The target is a bacterial BFN domain-containing protein.

Target sequence: MRIQMELARILIRELNPAQLIELREVGVDAAHARSFPILIGIAEAIAIDRRLSGVEIGRPMTHDLLANTIEQLGASLDSIAITEIIDGTFYALLNLTDNTGRQIDIDARPSDAIALGIAGDVPIFVDESVIAHATLPPMDGFGRPEDFES

Starting minibinder sequence: QKKPPKPFKPKPLDDSDLPLLRIFLSMDGDIDPEELEDDIFKLIDVEKPSIYFRIDKDGNVYQLSEEEVKKIRKRRRR

Co-folded model of the target and the binder:
């Protein structure tokens, strides 16, 4: 079963090679909404942030180019699915409809899929097994230094 | 409500941000101590203005202006 989720936050630490995004369950009140983190690279985090913000740049970057290519071929990106996590690696699909109405699923990293879809509010679906594996604790604690150490 | 001229926020992070930050900080093992002053964080929240901040060696959080971020980045590039 797949649950609709949305990008909630991105946390960038410039000196760290890995960055963190948080997906959060749609349509559930804050006390019960599940969320989970995904580790991504700095380039992908910047791409998501830029495309989310709508900041125009003079030259298309990779995700802009890919979106333009899909559009120019007469296809549409209908949704993104995060389907499984294997050995700490998340797997995703781009769910496309081509110009003849045929459905096509393309393997992608979640970071690239989200960067591609964020500018168009493309819905994100996450398999229940992925959420159960990765859910963050509910927000009810304090941010003391000892809490960060375990 | 976003108010760029709003004079200040008592803390740059609230209780809802701390669990995410905790996860992120637990994953780091490679930062050179000499680079701690130059370690910039950015929190992007889809419903709130983004903030830049740094954390000192005592765990205190300091919000950074865009001018301060540019100065730190320039210093790191040296």
């Amino acid at each position: 079963m797949r649950i609709q989720m949305e990008l909630a936050r991105i946390l960038i630490r410039e000196l760290n090679p890995a960055q963190l995004i948080e997906l959060r369950e749609v349509g559930v009140d804050a006390a019960h909404a599940r969320s989970f983190p995904i580790l991504i690279g700095i380039a992908e985090a910047i791409a998501i942030d830029r495309r989310l913000s709508g900041v125009e740049i003079g030259r298309p970057m990779t995700h802009d180019l890919l979106a333009n290519t899909i559009e120019q071929l007469g296809a549409s990106l209908d949704s993104i699915a995060i389907t499984e996590i294997i050995d700490g690696t998340f797997y995703a699909l781009l769910n496309l409809t081509d110009n003849t109405g045929r459905q096509i699923d393309i393997d992608a990293r979640p970071s690239d899929a989200i960067a591609l879809g964020i500018a168009g509010d493309v819905p994100i679906f996450v398999d229940e097994s992925v959420i159960a594996h990765a859910t963050l604790p509910p927000m009810d604690g304090f941010g003391r230094p000892e809490d960060f150490e375990s | 409500q976003k108010k760029p001229p709003k004079p200040f926020k008592p803390k740059p992070l609230d209780d809802s941000d701390l669990p995410l930050l905790r996860i992120f900080l637990s994953m780091d093992g490679d930062i050179d101590p000499e680079e701690l002053e130059d370690d910039i964080f950015k929190l992007i929240d889809v419903e709130k203005p983004s903030i830049y901040f740094r954390i000192d060696k005592d765990g205190n959080v300091y919000q950074l202006s865009e001018e301060e971020v540019k100065k730190i980045r320039k210093r790191r590039r040296r």

All structures and binding outcomes here are computed predictions, not measurements.

Trial 1 changes binder Leu43 to Ala and Phe53 to Ile in the starting design, which is the parent until bettered. Both strand residues touch target Leu11, and Leu43 also meets target Arg9. Would these substitutions make a poorer binder?

Prediction: Yes, a poorer one. Ala43 only grazes target Ile10 and Leu11, and Ile53 makes no lasting contact. The smaller side chains probably leave this hydrophobic patch poorly covered.

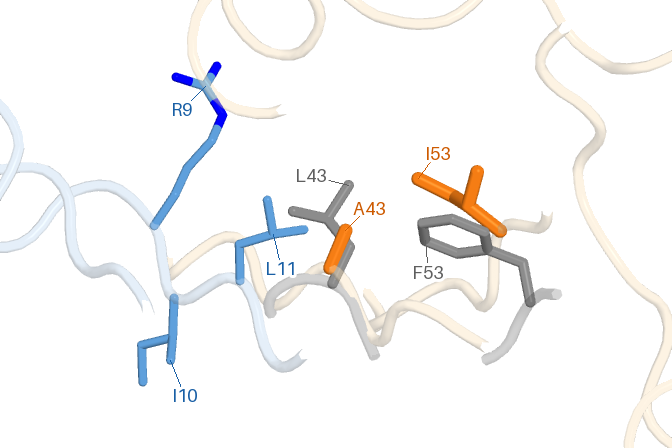
Leu43 to Ala and Phe53 to Ile, with old side chains gray, new ones orange, and target Arg9, Ile10 and Leu11 blue. Only one of the repeated predictions is pictured each time, with dashes for its possible hydrogen bonds; only those that persist from model to model count as bonds in the text.

Trial 2 changes Leu20 to Gln, Asp28 to Glu, Glu35 to Asp and Arg73 to Pro, all in binder helices. Binder Leu20 rests against target Arg9, Leu20 and Glu22. Asp28 and Arg73 form salt bridges with target Arg13 and Glu14 respectively, while Glu35 brushes target Leu15. Does this set improve binding?

Prediction: No, it makes binding much worse. Gln20 hydrogen-bonds to target Glu22 and Ser35 but packs less, Glu28 keeps its bridge, and target Glu14 loses its bridges to binder Arg73 and Arg76. Proline may also disturb the third helix.

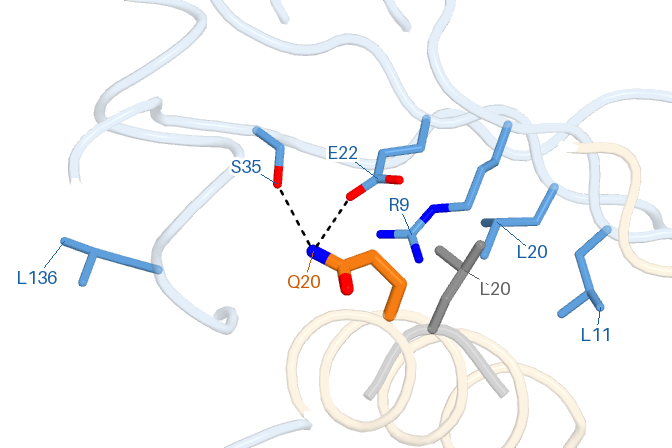
Binder Leu20 to Gln, near target Arg9, Leu20, Glu22 and Ser35.

Trial 3 changes Phe24 to Glu and Phe41 to Leu. From the binder's first helix, Phe24 nestles among target Leu11, Ile12, Arg13, Ala18, Gln19 and Leu20. Phe41, on its first strand, lies against target Arg13. What does this pair do to affinity?

Prediction: It lowers it sharply, and the binder cannot be placed reliably. Putting a charge into a largely nonpolar site is a plausible cause, though the substitutions are not tested separately.

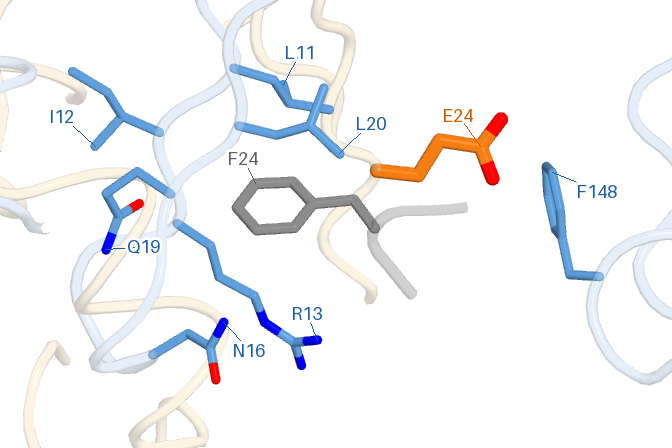
Phe24 to Glu, laid onto the parent's pose, with target Leu11, Arg13, Gln19 and Leu20.

Trial 4 changes binder Leu20 to Tyr and Asp39 to Tyr. The leucine contacts target Arg9, Leu20 and Glu22, while Asp39, in a loop, pairs with target Arg13 and touches target Leu15. Is this change neutral for binding?

Prediction: No, it is detrimental. Tyr20 trades packing for hydrogen bonds to target Glu22 and Ser35, and Tyr39 retains only target Leu15. The new bonds apparently cannot repay the lost packing and salt bridge.

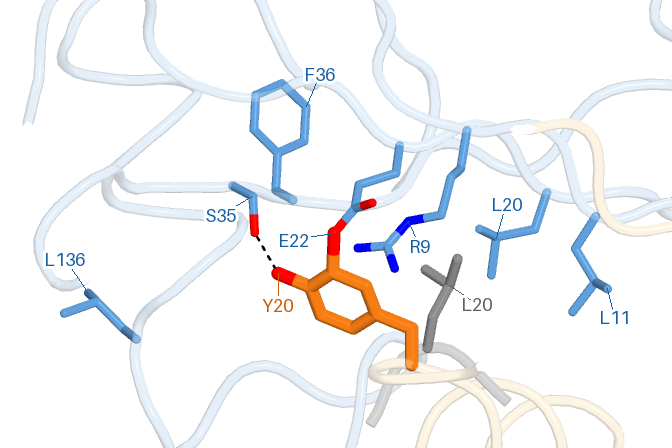
Binder Leu20 to Tyr, near target Arg9, Leu20, Glu22 and Ser35.

Trial 5 changes Phe24 to Tyr, Asp38 to Glu, Ile44 to Met and Val46 to Ile. Phe24 fills the site around target Leu11, and Asp38 skims target Leu15. Ile44 and Val46 both pack against and share backbone hydrogen bonds with target Ile10 and Ala8 respectively. Will the target be bound less tightly?

Prediction: Yes, far less tightly. No dependable arrangement emerges, so contacts cannot identify the cause. Even conservative substitutions may be too much for several closely fitted positions at once.

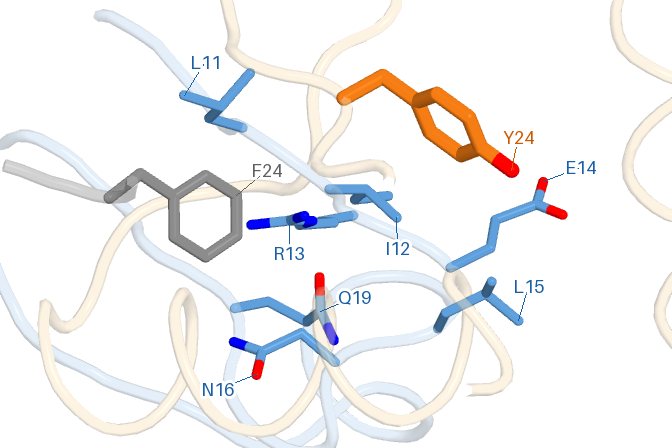
Phe24 to Tyr, laid onto the parent's pose, with target Leu11, Ile12, Arg13 and Gln19.

Trial 6 changes Leu25 to Lys and Phe41 to Leu. Both original residues meet target Arg13, Leu25 only faintly. Suppose both substitutions were present. Would the binder be poorer?

Prediction: Yes, poorer. Leu41 still reaches target Arg13, but Lys25 has no stable partner, and the first helix loses packing against target Leu11, Leu39 and Leu136. A positive charge near the arginine might unsettle that helix.

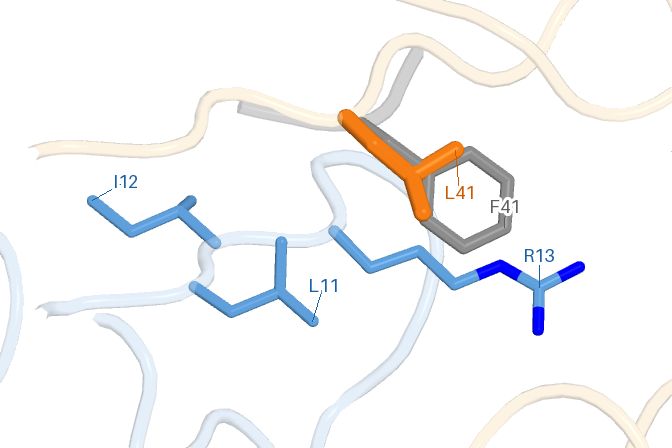
Phe41 to Leu, beside target Leu11, Ile12 and Arg13.

Trial 7 changes Ile40 to Pro and Arg76 to Met. Ile40, in a loop, bonds backbone to backbone with target Glu14. Arg76 forms a salt bridge with that glutamate and touches target Leu15. Does this pair improve binding?

Prediction: No, binding is much worse, with no trustworthy placement. Proline lacks a backbone amide hydrogen and methionine lacks charge, so both holds on target Glu14 may suffer.

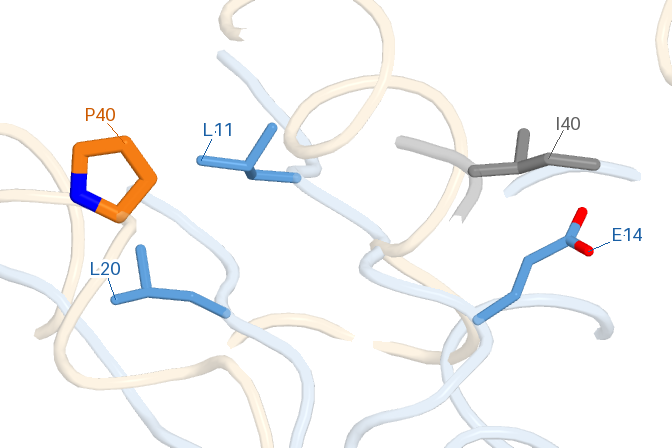
Ile40 to Pro, laid onto the parent's pose, with target Leu11, Glu14 and Leu20.

Trial 8 changes Arg22 to Tyr and Phe41 to Leu. Arg22, in the first helix, just reaches target Asp147, and Phe41 leans on target Arg13. What happens to affinity?

Prediction: It falls steeply. The binder docks differently, with Tyr22 against target Arg9 and Leu11 and its backbone bonded to target Ile10 and Ile12, while Leu41 disengages. This arrangement appears to displace the original strand pairing.

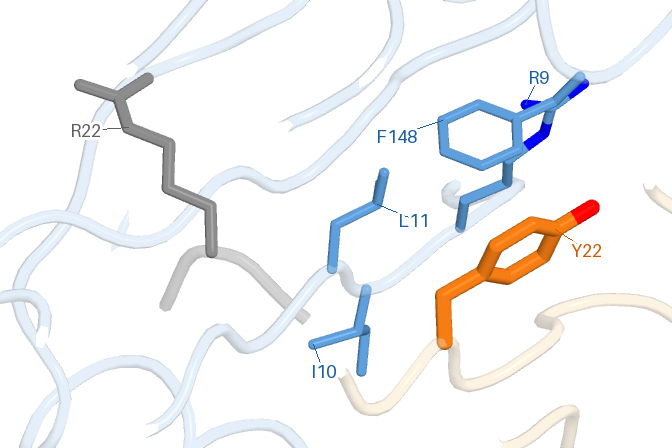
Arg22 to Tyr, with the parent laid onto the new pose, near target Arg9, Ile10 and Leu11.

Trial 9 changes Asp28 to Thr, Phe41 to Leu, Ile44 to Phe and Val46 to Ala. The first two contact target Arg13. Ile44 packs against target Ile10, Ile12 and Asp49, and Val46 against target Leu7, Ala8 and Leu52. Is this combination neutral?

Prediction: No, it is highly detrimental. The binder sits differently, Thr28 hydrogen-bonds to target Arg13 in place of a salt bridge, and the other three lose stable contact. The resized side chains probably spoil the strand's fit.

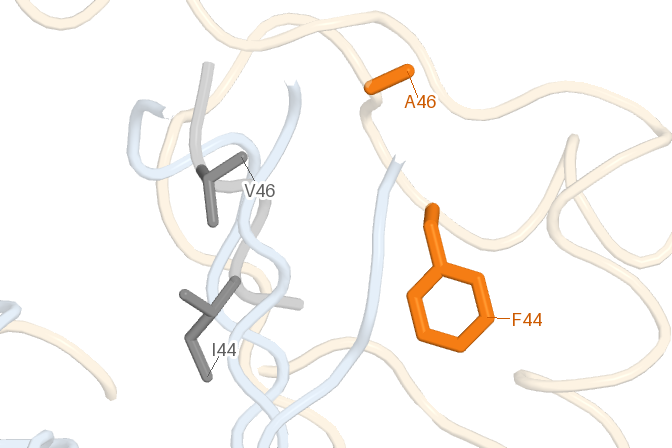
Ile44 to Phe and Val46 to Ala, with the parent laid onto the new pose and no target residue near enough to draw.

Trial 10 changes Ile31 to Leu and Phe41 to Leu. Ile31, in a loop, touches target Leu15, and Phe41 touches target Arg13. Will the target be held less tightly?

Prediction: Yes, less tightly. Leu31 leaves target Leu15 and only brushes target Arg13, which Leu41 still contacts. Every variant containing Leu41 fares worse, suggesting that a flat ring suits the arginine better, although that substitution never appears alone.

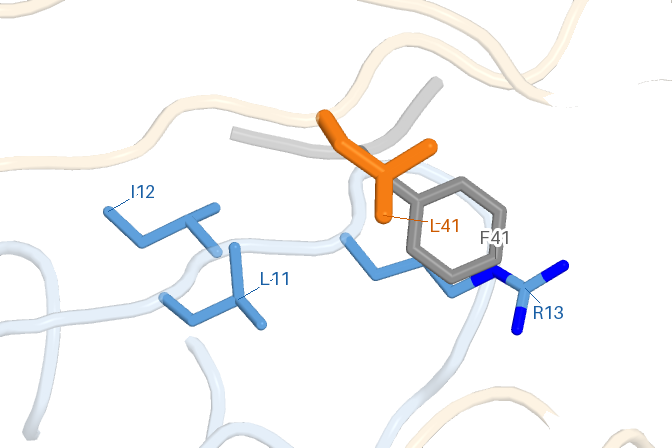
Phe41 to Leu, with target Leu11, Ile12 and Arg13.

Trial 11 changes Ile23 to Thr and Glu47 to Arg. Ile23, in the first helix, rests on target Leu136, while Glu47, in a loop, has no regular partner. With both substitutions, would this be a poorer binder?

Prediction: No, a better one, and it becomes the parent. Thr23 lightly touches target Pro37, Leu136 and Phe142, and Arg47 sits near the like-charged target Arg24. These contacts do not explain the gain.

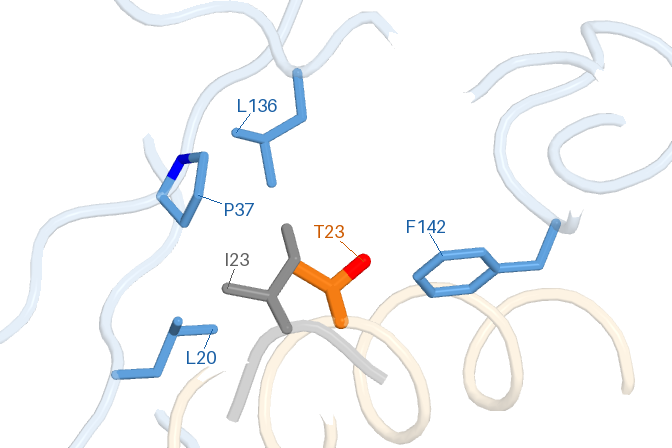
Ile23 to Thr, among target Leu20, Pro37, Leu136 and Phe142.

Trial 12 changes binder Asp17 to Glu, Leu20 to Ile, Asp28 to Glu and Phe41 to Tyr. Asp17 forms a salt bridge with target Arg9, and the leucine meets target Arg9, Leu20 and Glu22. Asp28 and Phe41 engage target Arg13, with Asp28 also bonding to target Asn16. Does this set improve binding?

Prediction: No, it makes binding worse. Ile20 packs similarly, Glu28 keeps its bridge and Tyr41 adds a hydrogen bond to target Arg13, but Glu17 scarcely meets target Arg9. Losing that salt bridge may contribute.

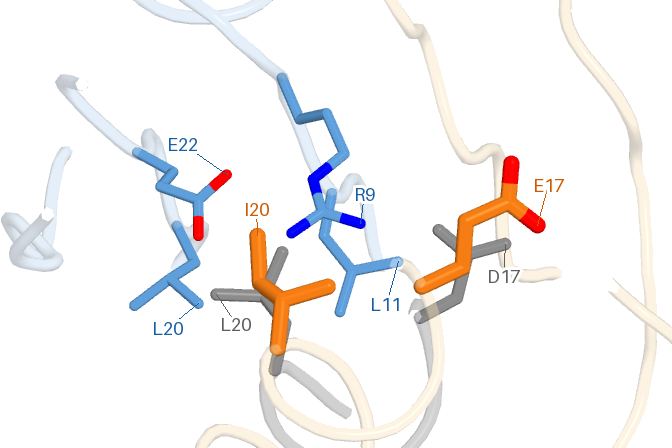
Binder Leu20 to Ile and Asp17 to Glu, with target Arg9, Leu11, Leu20 and Glu22.

Trial 13 changes Leu21 to Tyr, Arg22 to Lys, Glu35 to Asp and Asp38 to Asn. Leu21 packs against target Leu11, Arg22 has no persistent contact, and both acids graze target Leu15. What does this do to affinity?

Prediction: It lowers it. Tyr21 only skims target Leu11, while contacts at the other three positions hardly change. Looser hydrophobic packing is the likeliest explanation.

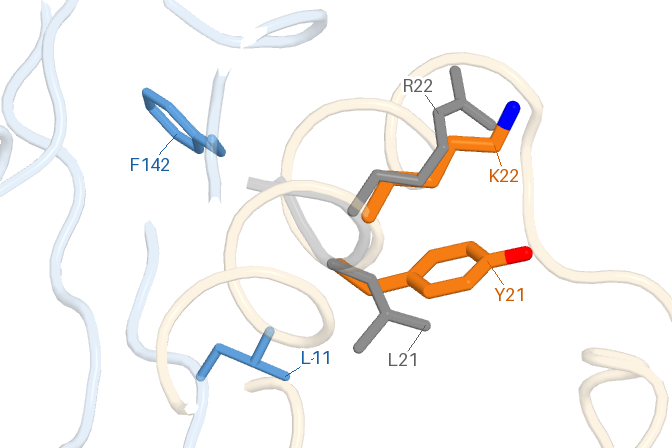
Arg22 to Lys and Leu21 to Tyr, with target Leu11 and Phe142.

Trial 14 changes Ser16 to Asp and Glu37 to Pro. The backbone of loop residue Ser16 hydrogen-bonds to target Arg9, and Glu37, in the second helix, has no lasting target contact. Is this pair neutral for binding?

Prediction: Yes, roughly neutral, and the parent stays. Asp16 keeps the backbone bond and Pro37 remains uninvolved, probably explaining why little changes.

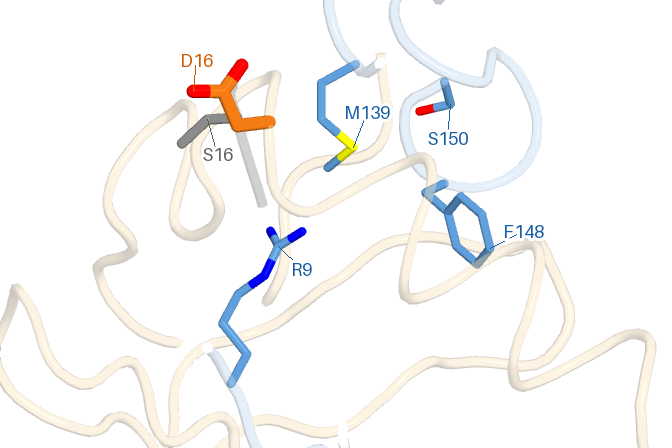
Ser16 to Asp, with target Arg9, Met139, Phe148 and Ser150.

Trial 15 changes Ser16 to Asp, Ile40 to Val, Lys42 to Ile and Val46 to Pro. The original backbones bond to target Arg9, Glu14, Ile12 and Ala8 respectively. Lys42 also forms a salt bridge with target Asp49, and Val46 touches target Leu52. Will the target be bound less tightly?

Prediction: No, more tightly, and this becomes the parent. The first three backbone bonds persist, Ile42 exchanges the salt bridge for packing against target Ile12, and Pro46 keeps target Leu52 while losing target Ala8. A hydrophobic, strand-favoring isoleucine plausibly helps, but its effect is not isolated.

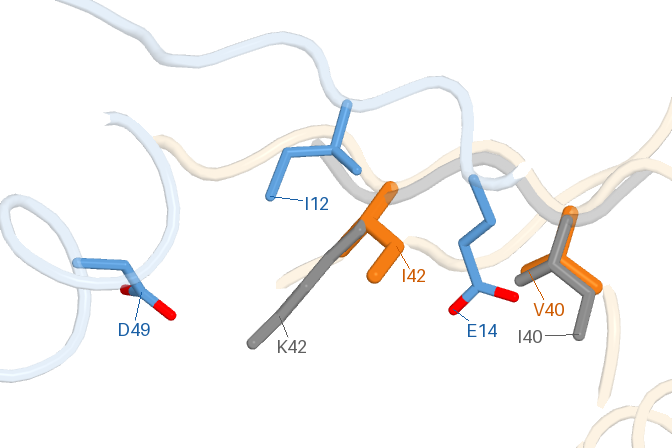
Lys42 to Ile and Ile40 to Val, with target Ile12, Glu14 and Asp49.

Trial 16 changes Asp16 to Tyr, Leu21 to Gln, Ile42 to Tyr and Asp45 to Glu. Both aspartates contact target Arg9, while Leu21 and Ile42 lie against target Leu11 and Ile12 respectively. Suppose these substitutions were present. Would binding be poorer?

Prediction: Yes, poorer. Tyr42 retains its contacts and Glu45 gains a salt bridge to target Arg9, but the binder shifts, Asp17 loses its own bridge, and binder Leu20 and Gln21 leave target Leu11. A loosened first helix may outweigh the new bridge.

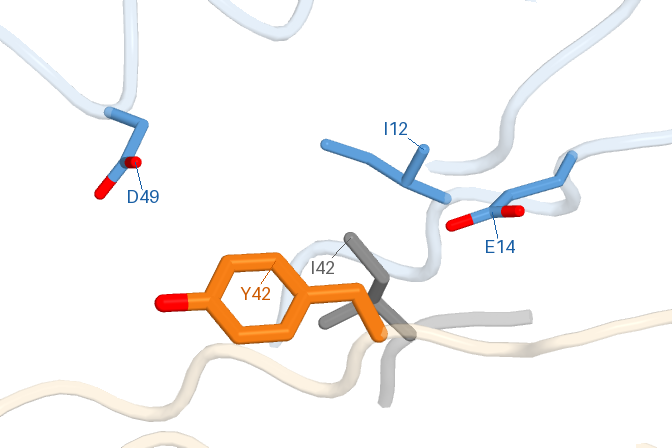
Ile42 to Tyr, with target Ile12, Glu14 and Asp49.

The best design comes from trial 15 and carries Ser16 to Asp, Ile23 to Thr, Ile40 to Val, Lys42 to Ile, Val46 to Pro and Glu47 to Arg. It is predicted to bind better than the start, with a confidently modelled interface.

Final sequence: QKKPPKPFKPKPLDDDDLPLLRTFLSMDGDIDPEELEDDVFILIDPRKPSIYFRIDKDGNVYQLSEEEVKKIRKRRRR

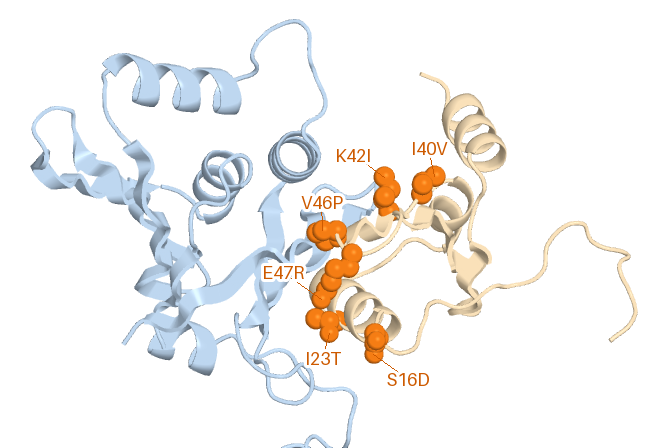
The final complex, with the target pale blue, the binder pale orange and side chains that differ from the start as orange spheres.

The predictions favor a binder whose backbone at positions 40, 42 and 44 pairs with target Glu14, Ile12 and Ile10, with branched hydrophobic side chains such as valine and isoleucine. They also favor nonpolar cover around target Leu11, supplied by binder Leu20, Leu21, Phe24, Leu43 and Phe53, and the ring of Phe41 against target Arg13. Complementary charges border this core: Asp17 for target Arg9, Asp28 and Asp39 for target Arg13, and Arg73 and Arg76 for target Glu14.

The predictions argue against shrinking the core side chains or making them polar, putting proline at position 40, enlarging position 44, and giving up those bordering salt bridges, whereas the bridge to target Asp49 appears dispensable. Because every trial combines substitutions, each single-position preference remains an inference.